Researcher: The target is ubiquitin-conjugating enzyme E2 Z from Ixodidae.

Target sequence: MSSPRTDNWDPLAYMDQVPTSQCLQRLQRDIADFHANPLPGLFISPEEGNVTKLHALVVGPAGTPYEGGFFQFLMKFPPDYPISPPRVRIVTTDAGRVAFNPNLYASGKVCLSILGTWFGPAWSPVQGLESVLISVQSLVSEKPYHNEPAFAQLERSPGDAKRYDDFIQHETIRVAVCGMVEAALRDNPECPKAFREEILKAFAENCGKFEDIANNLHRTNTMMYNVLAAAAGVFQYETLLTRLRALKKEVNDKIEAAAAAKRNDQIAADIPAPAAGQGN

Starting minibinder: MSEDIRWMEEVLEDLARELGLSEDDKEDYLENIDMRELQRKLRSFPGIDEFYRRWQSLSEENQREVIQYLSRNPLYFQLFRDVQRYFAYNR

The predicted pose of the binder on its target:
Amino acid sequence: MSSPRTDNWDPLAYMDQVPTSQCLQRLQRDIADFHANPLPGLFISPEEGNVTKLHALVVGPAGTPYEGGFFQFLMKFPPDYPISPPRVRIVTTDAGRVAFNPNLYASGKVCLSILGTWFGPAWSPVQGLESVLISVQSLVSEKPYHNEPAFAQLERSPGDAKRYDDFIQHETIRVAVCGMVEAALRDNPECPKAFREEILKAFAENCGKFEDIANNLHRTNTMMYNVLAAAAGVFQYETLLTRLRALKKEVNDKIEAAAAAKRNDQIAADIPAPAAGQGN
Amino acid sequence: MSEDIRWMEEVLEDLARELGLSEDDKEDYLENIDMRELQRKLRSFPGIDEFYRRWQSLSEENQREVIQYLSRNPLYFQLFRDVQRYFAYNR
């Protein structure tokens, strides 16, 4: 008897599925509801021409080692949605090098019970896009080491929870901030245009915080441990500080250039048109 | 205590065999495991309820000792974590 293994979690393997009208009607309603009542730190960008291919952006919450990071996800909604859940992939993995959470694999796999990729309660058709977004956002939480059930009340070695927090913080700045800001600046087609503007705006507002972190830690060129994966690297805060400062300048220049262009367009739009009829 | 660790390791070895896994398969397992099928297998797998009961009865120090011992086998440690996850979400 074969093992219970499959790779059916990956939206990339199902991108050619053709939507039904039921799927489109429900998904379009879900998208409209999200736009009418957007949730803090969550953004969506359905692909033009096929809303069943949907990108999501989760901004790391304040007070967590994920703070200010831009975590991008790809979702593919199946033809029988909402009977079946979407398939979800985390894109922000540094090309498969970084697992940001025990439930966020470096391969891109997102482990949630409602997606069928984790233990616990299964998907219900009363759930929808918002349920998935909130569940994904909940993975980027405080004390991620202790979210592993085996370590809920203890550490394998004293100090492991802090070592994991320090790893997540560093990789958040390196990959989910610097990497994502660079993707936005270079118009990387994998980064939706709507996310590019949000990423650049949020970075301009928050870059001082990342600079302070990197400046306070740039002399710590010691080993960095992903204690949950038994993997090691090196903290690179001196390099990150240089990178952050360069990005800060480039982002501010781009925002000012866009603001100048918008002022010029408004001036042109304010030129009176020939007289028109009164009324609606 | 060494009897509990040895017994727990034997349960994880049996589970690996049931799943068709060798030590080299950890990464393939993580990527490709069907969690609904794993949940069904664990629900009826001999010794799983007793495994968790023995784990819960250990002092914090003895629990850490079990974790440190099992960590030397990456596959068994991953299976141990999945058993813990199973009970955390399926009580």
């Amino acid at each position: 008897m074969s093992s219970p293994r499959t790779d059916n979690w990956d939206p990339l393997a199902y991108m050619d599925q053709v939507p039904t009208s039921q799927c489109l009607q429900r998904l379009q309603r879900d998208i409209a509801d999200f736009h009418a009542n957007p949730l803090p730190g969550l953004f969506i960008s359905p692909e033009e021409g096929n809303v069943t291919k949907l990108h999501a952006l989760v901004v790391g919450p304040a007070g967590t080692p994920y703070e200010g990071g831009f975590f991008q996800f790809l979702m593919k909604f199946p033809p029988d949605y909402p009977i079946s859940p979407p398939r979800v992939r985390i894109v922000t993995t540094d090309a498969g090098r970084v697992a940001f959470n025990p439930n966020l694999y470096a391969s891109g796999k997102v482990c949630l019970s409602i997606l069928g990729t984790w233990f616990g309660p299964a998907w219900s058709p009363v759930q929808g896009l918002e349920s998935v977004l909130i569940s994904v956002q909940s993975l980027v939480s405080e004390k991620p080491y202790h979210n592993e059930p085996a370590f809920a009340q203890l550490e394998r070695s004293p100090g492991d929870a802090k070592r994991y927090d320090d790893f997540i913080q560093h990789e958040t700045i390196r990959v989910a901030v610097c990497g994502m800001v660079e993707a936005a600046l270079r118009d990387n087609p994998e980064c939706p245009k709507a996310f590019r503007e949000e990423i650049l705006k949020a970075f301009a507002e928050n870059c001082g915080k990342f600079e302070d972190i990197a400046n306070n830690l740039h002399r710590t060129n010691t080993m960095m441990y992903n204690v949950l994966a038994a993997a090691a690297g090196v903290f690179q805060y001196e390099t990150l500080l240089t990178r952050l400062r360069a990005l800060k300048k480039e982002v501010n220049d781009k925002i000012e250039a866009a603001a100048a262009a918008k002022r010029n367009d408004q001036i042109a739009a304010d030129i009176p048109a020939p007289a028109a009829g009164q009324g609606n | 205590m060494s009897e509990d660790i040895r017994w727990m390791e034997e349960v994880l070895e049996d589970l690996a065999r049931e799943l068709g896994l060798s030590e080299d398969d950890k990464e393939d397992y993580l990527e490709n495991i069907d969690m609904r099928e794993l949940q069904r297998k664990l629900r009826s797998f001999p010794g799983i309820d007793e495994f968790y009961r023995r784990w819960q009865s250990l002092s914090e120090e003895n629990q850490r000792e079990v974790i440190q011992y099992l960590s030397r086998n990456p596959l068994y440690f991953q299976l141990f974590r999945d058993v813990q996850r199973y009970f955390a979400y399926n009580r």

Modeller: Every structure and binding outcome here is a computed prediction, not a measurement.

Researcher: Binder Asp82, in helix 6, rests against target Phe119. If we changed aspartate 82 to arginine, would binding suffer?

Modeller: Yes, predicted binding suffers. Arginine only grazes target Tyr105 and Phe119. It also adds positive charge near the binder's Arg81 and Arg85, which may be unfavorable.

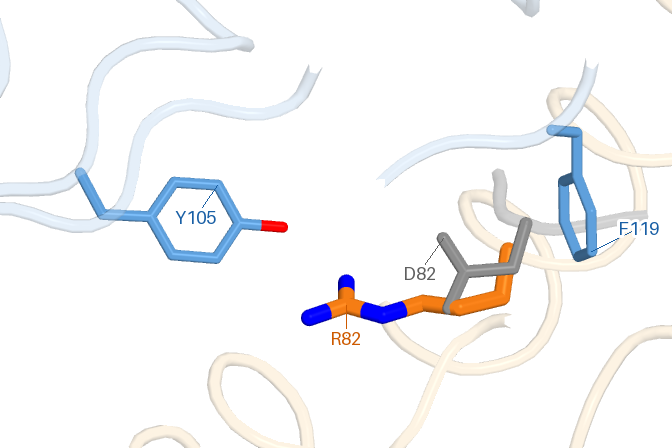
Aspartate 82 to arginine, with the old side chain gray, the new one orange, and target Tyr105 and Phe119 blue. Here and below, any dashes link polar atoms that lie close in one sampled model; only those that persist from model to model count as bonds in the text.

Researcher: Binder Leu19, in helix 1, has no lasting target contact. Would leucine 19 to phenylalanine hurt the binder's grip?

Modeller: Yes, it is expected to weaken binding. The ring brushes target Ser3 and Pro4, while binder Leu42 loses target Phe119. The extra bulk may disturb how the helices fit together.

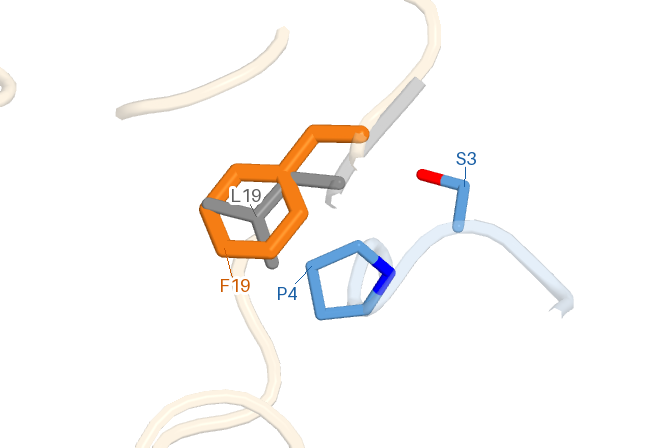
Leucine 19 to phenylalanine, with target Ser3 and Pro4.

Researcher: Binder Asn32, in helix 2, skims target Pro4, Thr6 and Asp7, while binder Tyr89, in helix 6, lies against target Trp118 and Phe119. What's the outcome of asparagine 32 to threonine with tyrosine 89 to leucine?

Modeller: A predicted reduction in binding. Threonine skims only target Asp7, and leucine keeps target Phe119 but loses Trp118. An aromatic ring may span that pair better, though either replacement could be responsible.

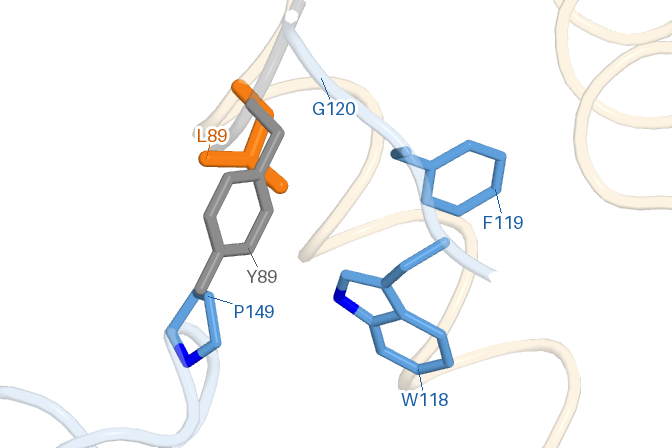
Tyrosine 89 to leucine, with target Trp118, Phe119, Gly120 and Pro149.

Researcher: Binder Gln84, in helix 6, touches target Ala150. With glutamine 84 to histidine, would the binder hold on more firmly?

Modeller: No, less firmly, according to the prediction. Histidine reaches both target Pro149 and Ala150, but its polar ring may be a poor partner for those nonpolar side chains.

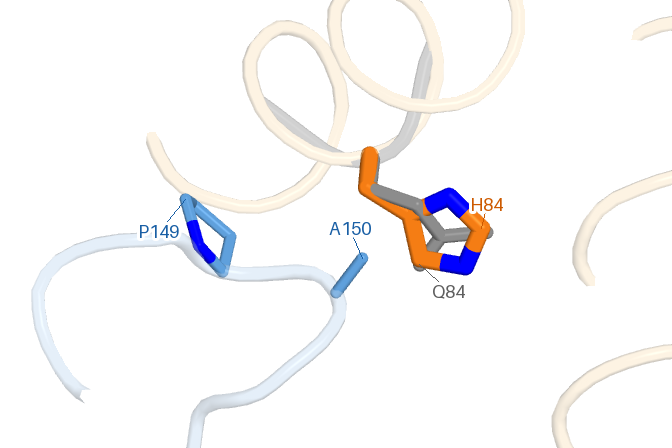
Glutamine 84 to histidine, with target Pro149 and Ala150.

Researcher: Binder Asp34, in a loop, has no stable target contact, and binder Ser71, in helix 5, hydrogen-bonds to target Arg156. Tell me whether aspartate 34 to threonine with serine 71 to tryptophan affects binding.

Modeller: It seems to: modelled binding weakens, so the start remains the running best. Threonine grazes target Asp7. Tryptophan lies against target Phe151, Arg156, Val227, Leu228 and Ala230 but gives up the hydrogen bond. Elsewhere, binder Leu42 and Ala88 lose packing contacts. The large ring may unsettle the fit, but its effect isn't isolated.

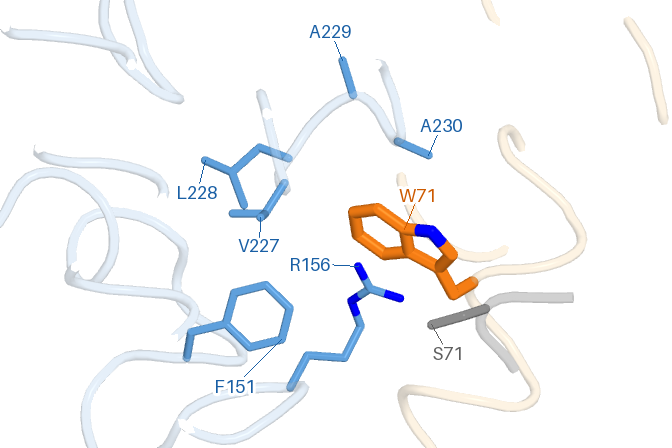
Serine 71 to tryptophan, with target Phe151, Arg156 and Val227 through Ala230.

Researcher: Back to binder Gln84, against target Ala150. If we changed glutamine 84 to isoleucine, would binding suffer?

Modeller: No, predicted binding actually improves, and this design becomes the running best. Isoleucine meets target Pro149 and Ala150, just as histidine does. That suggests the benefit comes from giving this patch a hydrophobic partner of suitable shape, since reaching it is not enough.

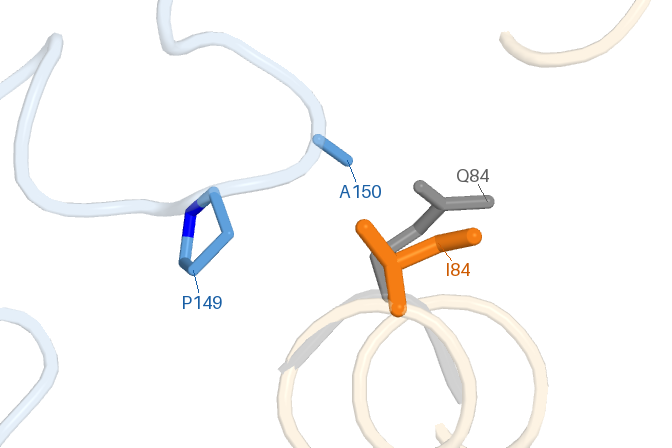
Glutamine 84 to isoleucine, with target Pro149 and Ala150.

Researcher: In that design, binder Arg36, in helix 3, touches target Gly116 and Ala122 and hydrogen-bonds to the backbone of target Gly120. Would arginine 36 to leucine hurt the grip?

Modeller: No, binding is expected to hold steady. Leucine retains only target Gly116, so arginine's other contacts may add little overall. The replacement is not kept.

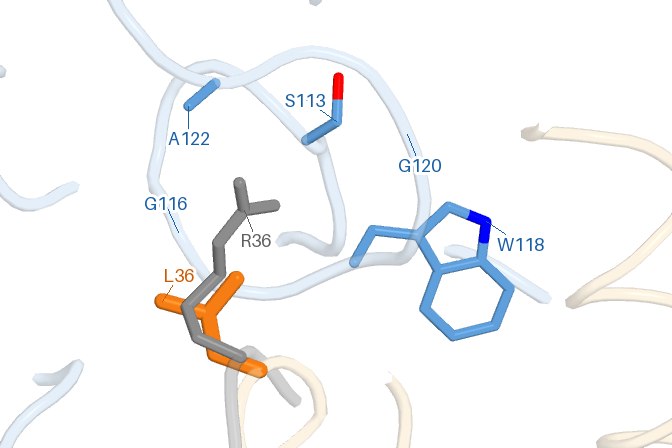
Arginine 36 to leucine, with target Gly116, Gly120 and Ala122.

Researcher: In the running best, binder Asp82 only brushes target Phe119. What's the binding outcome of aspartate 82 to leucine?

Modeller: No meaningful shift is predicted, so aspartate stays. Leucine settles against target Phe119, but a salt bridge to target Arg5 and hydrogen bonds to target Lys109 and Gly120 disappear elsewhere. The gains and losses may cancel.

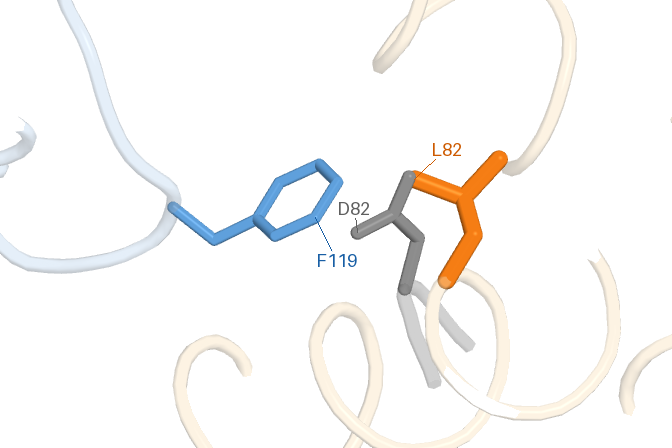
Aspartate 82 to leucine, with target Phe119.

Researcher: Binder Glu31, in helix 2, hydrogen-bonds to target Ser107. Binder Asp34 now shares a backbone hydrogen bond with target Pro4 and touches both it and the like-charged target Asp7. With glutamate 31 to aspartate and aspartate 34 to lysine, would the binder hold more firmly?

Modeller: No, less firmly in the model. Binder Asp31 keeps the bond to target Ser107 and bonds through its backbone to target Trp9. Lysine touches target Thr6 in place of the old partners. Losing the backbone bond to target Pro4 may outweigh any relief of repulsion, though the replacements can't be separated.

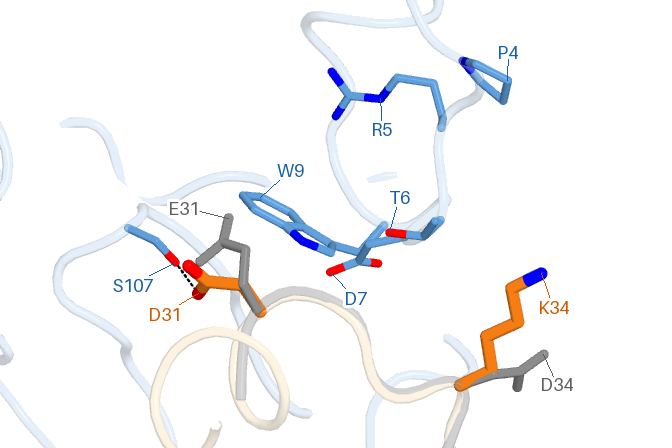
Glutamate 31 to aspartate and aspartate 34 to lysine, with target Pro4, Thr6, Asp7, Trp9 and Ser107.

Researcher: Binder Asn90, in helix 6, just reaches target Phe119 and Gly120. Tell me whether asparagine 90 to tyrosine affects binding.

Modeller: It seems to: predicted binding weakens. Tyrosine presses against both residues and hydrogen-bonds to the backbone of target Gly120, while binder Gln39 loses its own bond there. The newcomer may displace a better-placed interaction.

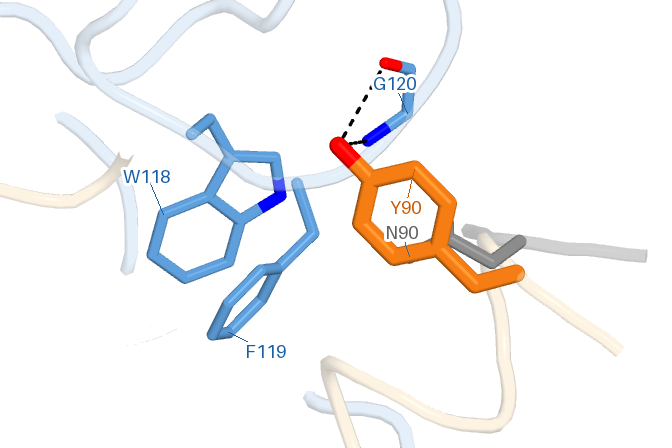
Asparagine 90 to tyrosine, with target Trp118, Phe119 and Gly120.

Researcher: Binder Glu37, in helix 3, rests on target Pro4. If we changed glutamate 37 to lysine, would binding suffer?

Modeller: No, it is predicted to hold steady, and glutamate stays. Lysine rests on the same proline, which suggests that this contact cares little about the sign of the charge.

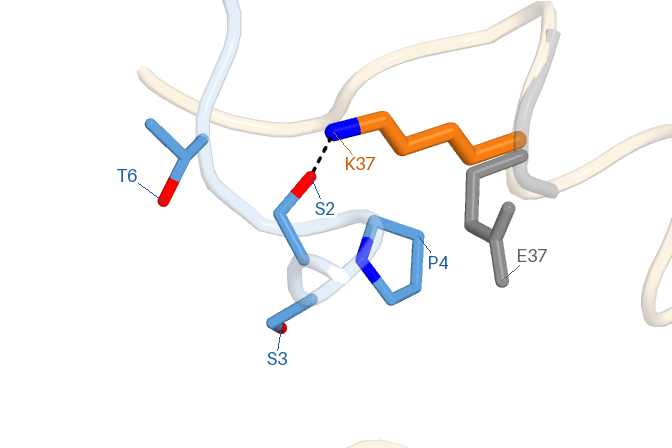
Glutamate 37 to lysine, with target Ser2, Ser3, Pro4 and Thr6.

Researcher: Binder Tyr86, in helix 6, sits against target Phe119. Would tyrosine 86 to glutamate hurt the grip?

Modeller: Yes, computed binding weakens, and the binder sits differently on the target. Glutamate still touches target Phe119, but a carboxylate probably suits that hydrophobic ring less well than another aromatic does.

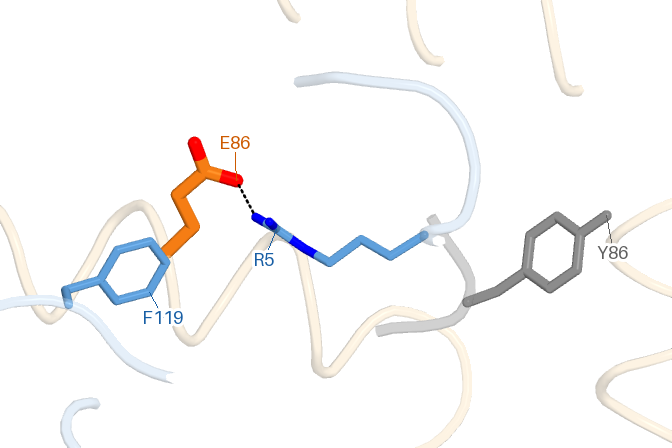
Tyrosine 86 to glutamate, with the old binder overlaid on the new pose, and target Arg5 and Phe119.

Researcher: Binder Glu13, in helix 1, makes no consistent target contact. Binder Ile33, in a loop, touches target Pro4 and hydrogen-bonds through its backbone to target Lys109. What's the outcome of glutamate 13 to alanine with isoleucine 33 to valine?

Modeller: A predicted improvement, so both join isoleucine 84 in the running best. Alanine has no consistent contact either, and valine merely grazes target Lys109. The contacts don't explain the gain, and neither replacement can take the credit alone.

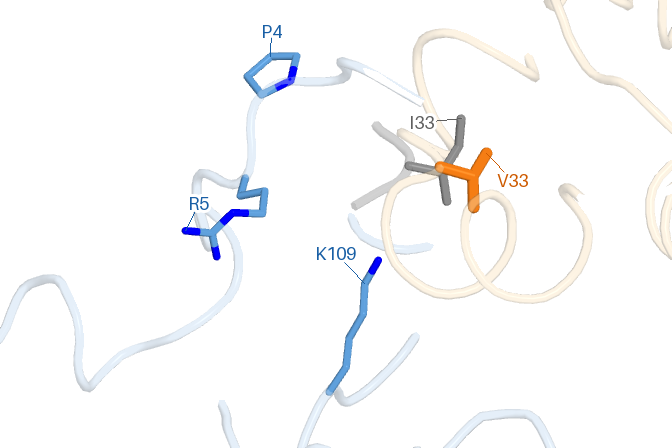
Isoleucine 33 to valine, with target Pro4, Arg5 and Lys109.

Researcher: Binder Glu60, in helix 5, lies against target Leu154. With glutamate 60 to valine, would the binder hold on more firmly?

Modeller: Yes, more firmly, the prediction says, and the replacement is kept. Valine touches the same target leucine, so the likely gain is chemical: a nonpolar side chain now sits where a charged one faced a hydrophobic partner.

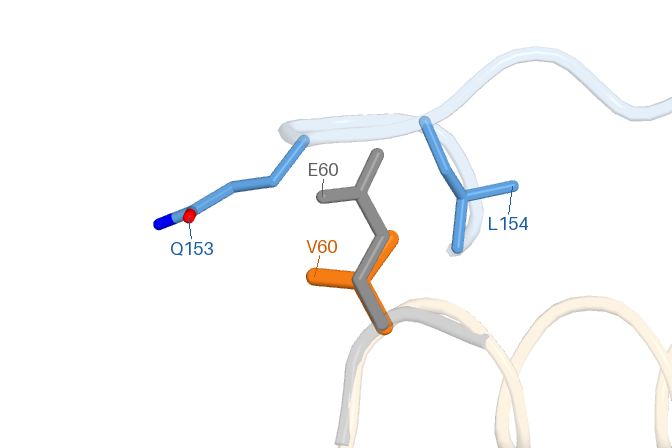
Glutamate 60 to valine, with target Gln153 and Leu154.

Researcher: Which design is best overall?

Modeller: The one combining glutamate 13 to alanine, isoleucine 33 to valine, glutamate 60 to valine and glutamine 84 to isoleucine. Its predicted binding is far better than the start's, and its interface is modelled with confidence.

Final sequence: MSEDIRWMEEVLADLARELGLSEDDKEDYLENVDMRELQRKLRSFPGIDEFYRRWQSLSVENQREVIQYLSRNPLYFQLFRDVIRYFAYNR

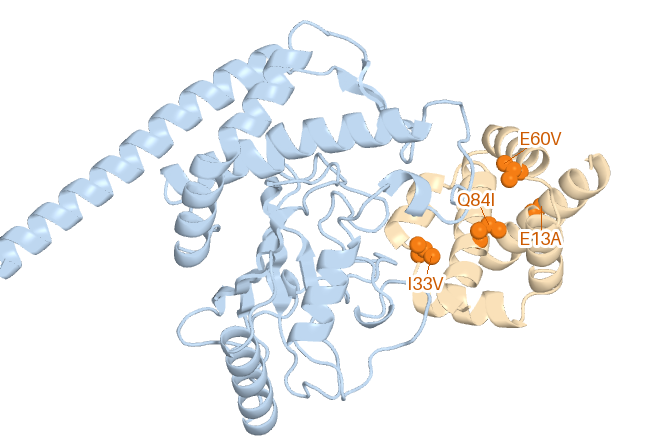
The final complex, with the target pale blue, the binder pale orange and side chains that differ from the start as orange spheres.

Researcher: What does this target want from a binder?

Modeller: The predictions favor hydrophobic cover for two target loops. In one, target Phe119 is surrounded by binder Met35, Leu38, Leu42, Tyr86 and Tyr89, with Met35 and Tyr89 also reaching target Trp118. In the other, branched nonpolar side chains are favored: binder Ile84 against target Pro149 and Ala150, and binder Val60 against target Leu154. Binder Trp55, Ile67, Phe77 and Phe80 extend that surface.

Polar contacts accompany this packing. Binder Arg81 and Arg85 form salt bridges with target Glu148, binder Ser71 hydrogen-bonds to target Arg156, and binder Gln39, Arg64 and Gln68 bond to the target's backbone. Binder positions 36 and 37 appear more tolerant.

The predictions disfavor giving the binder arginine at 82, histidine at 84, glutamate at 86, or aromatic bulk at 19, 90 and possibly 71. On the whole, they favor matching the chemistry of an existing contact over adding a larger side chain to make new ones.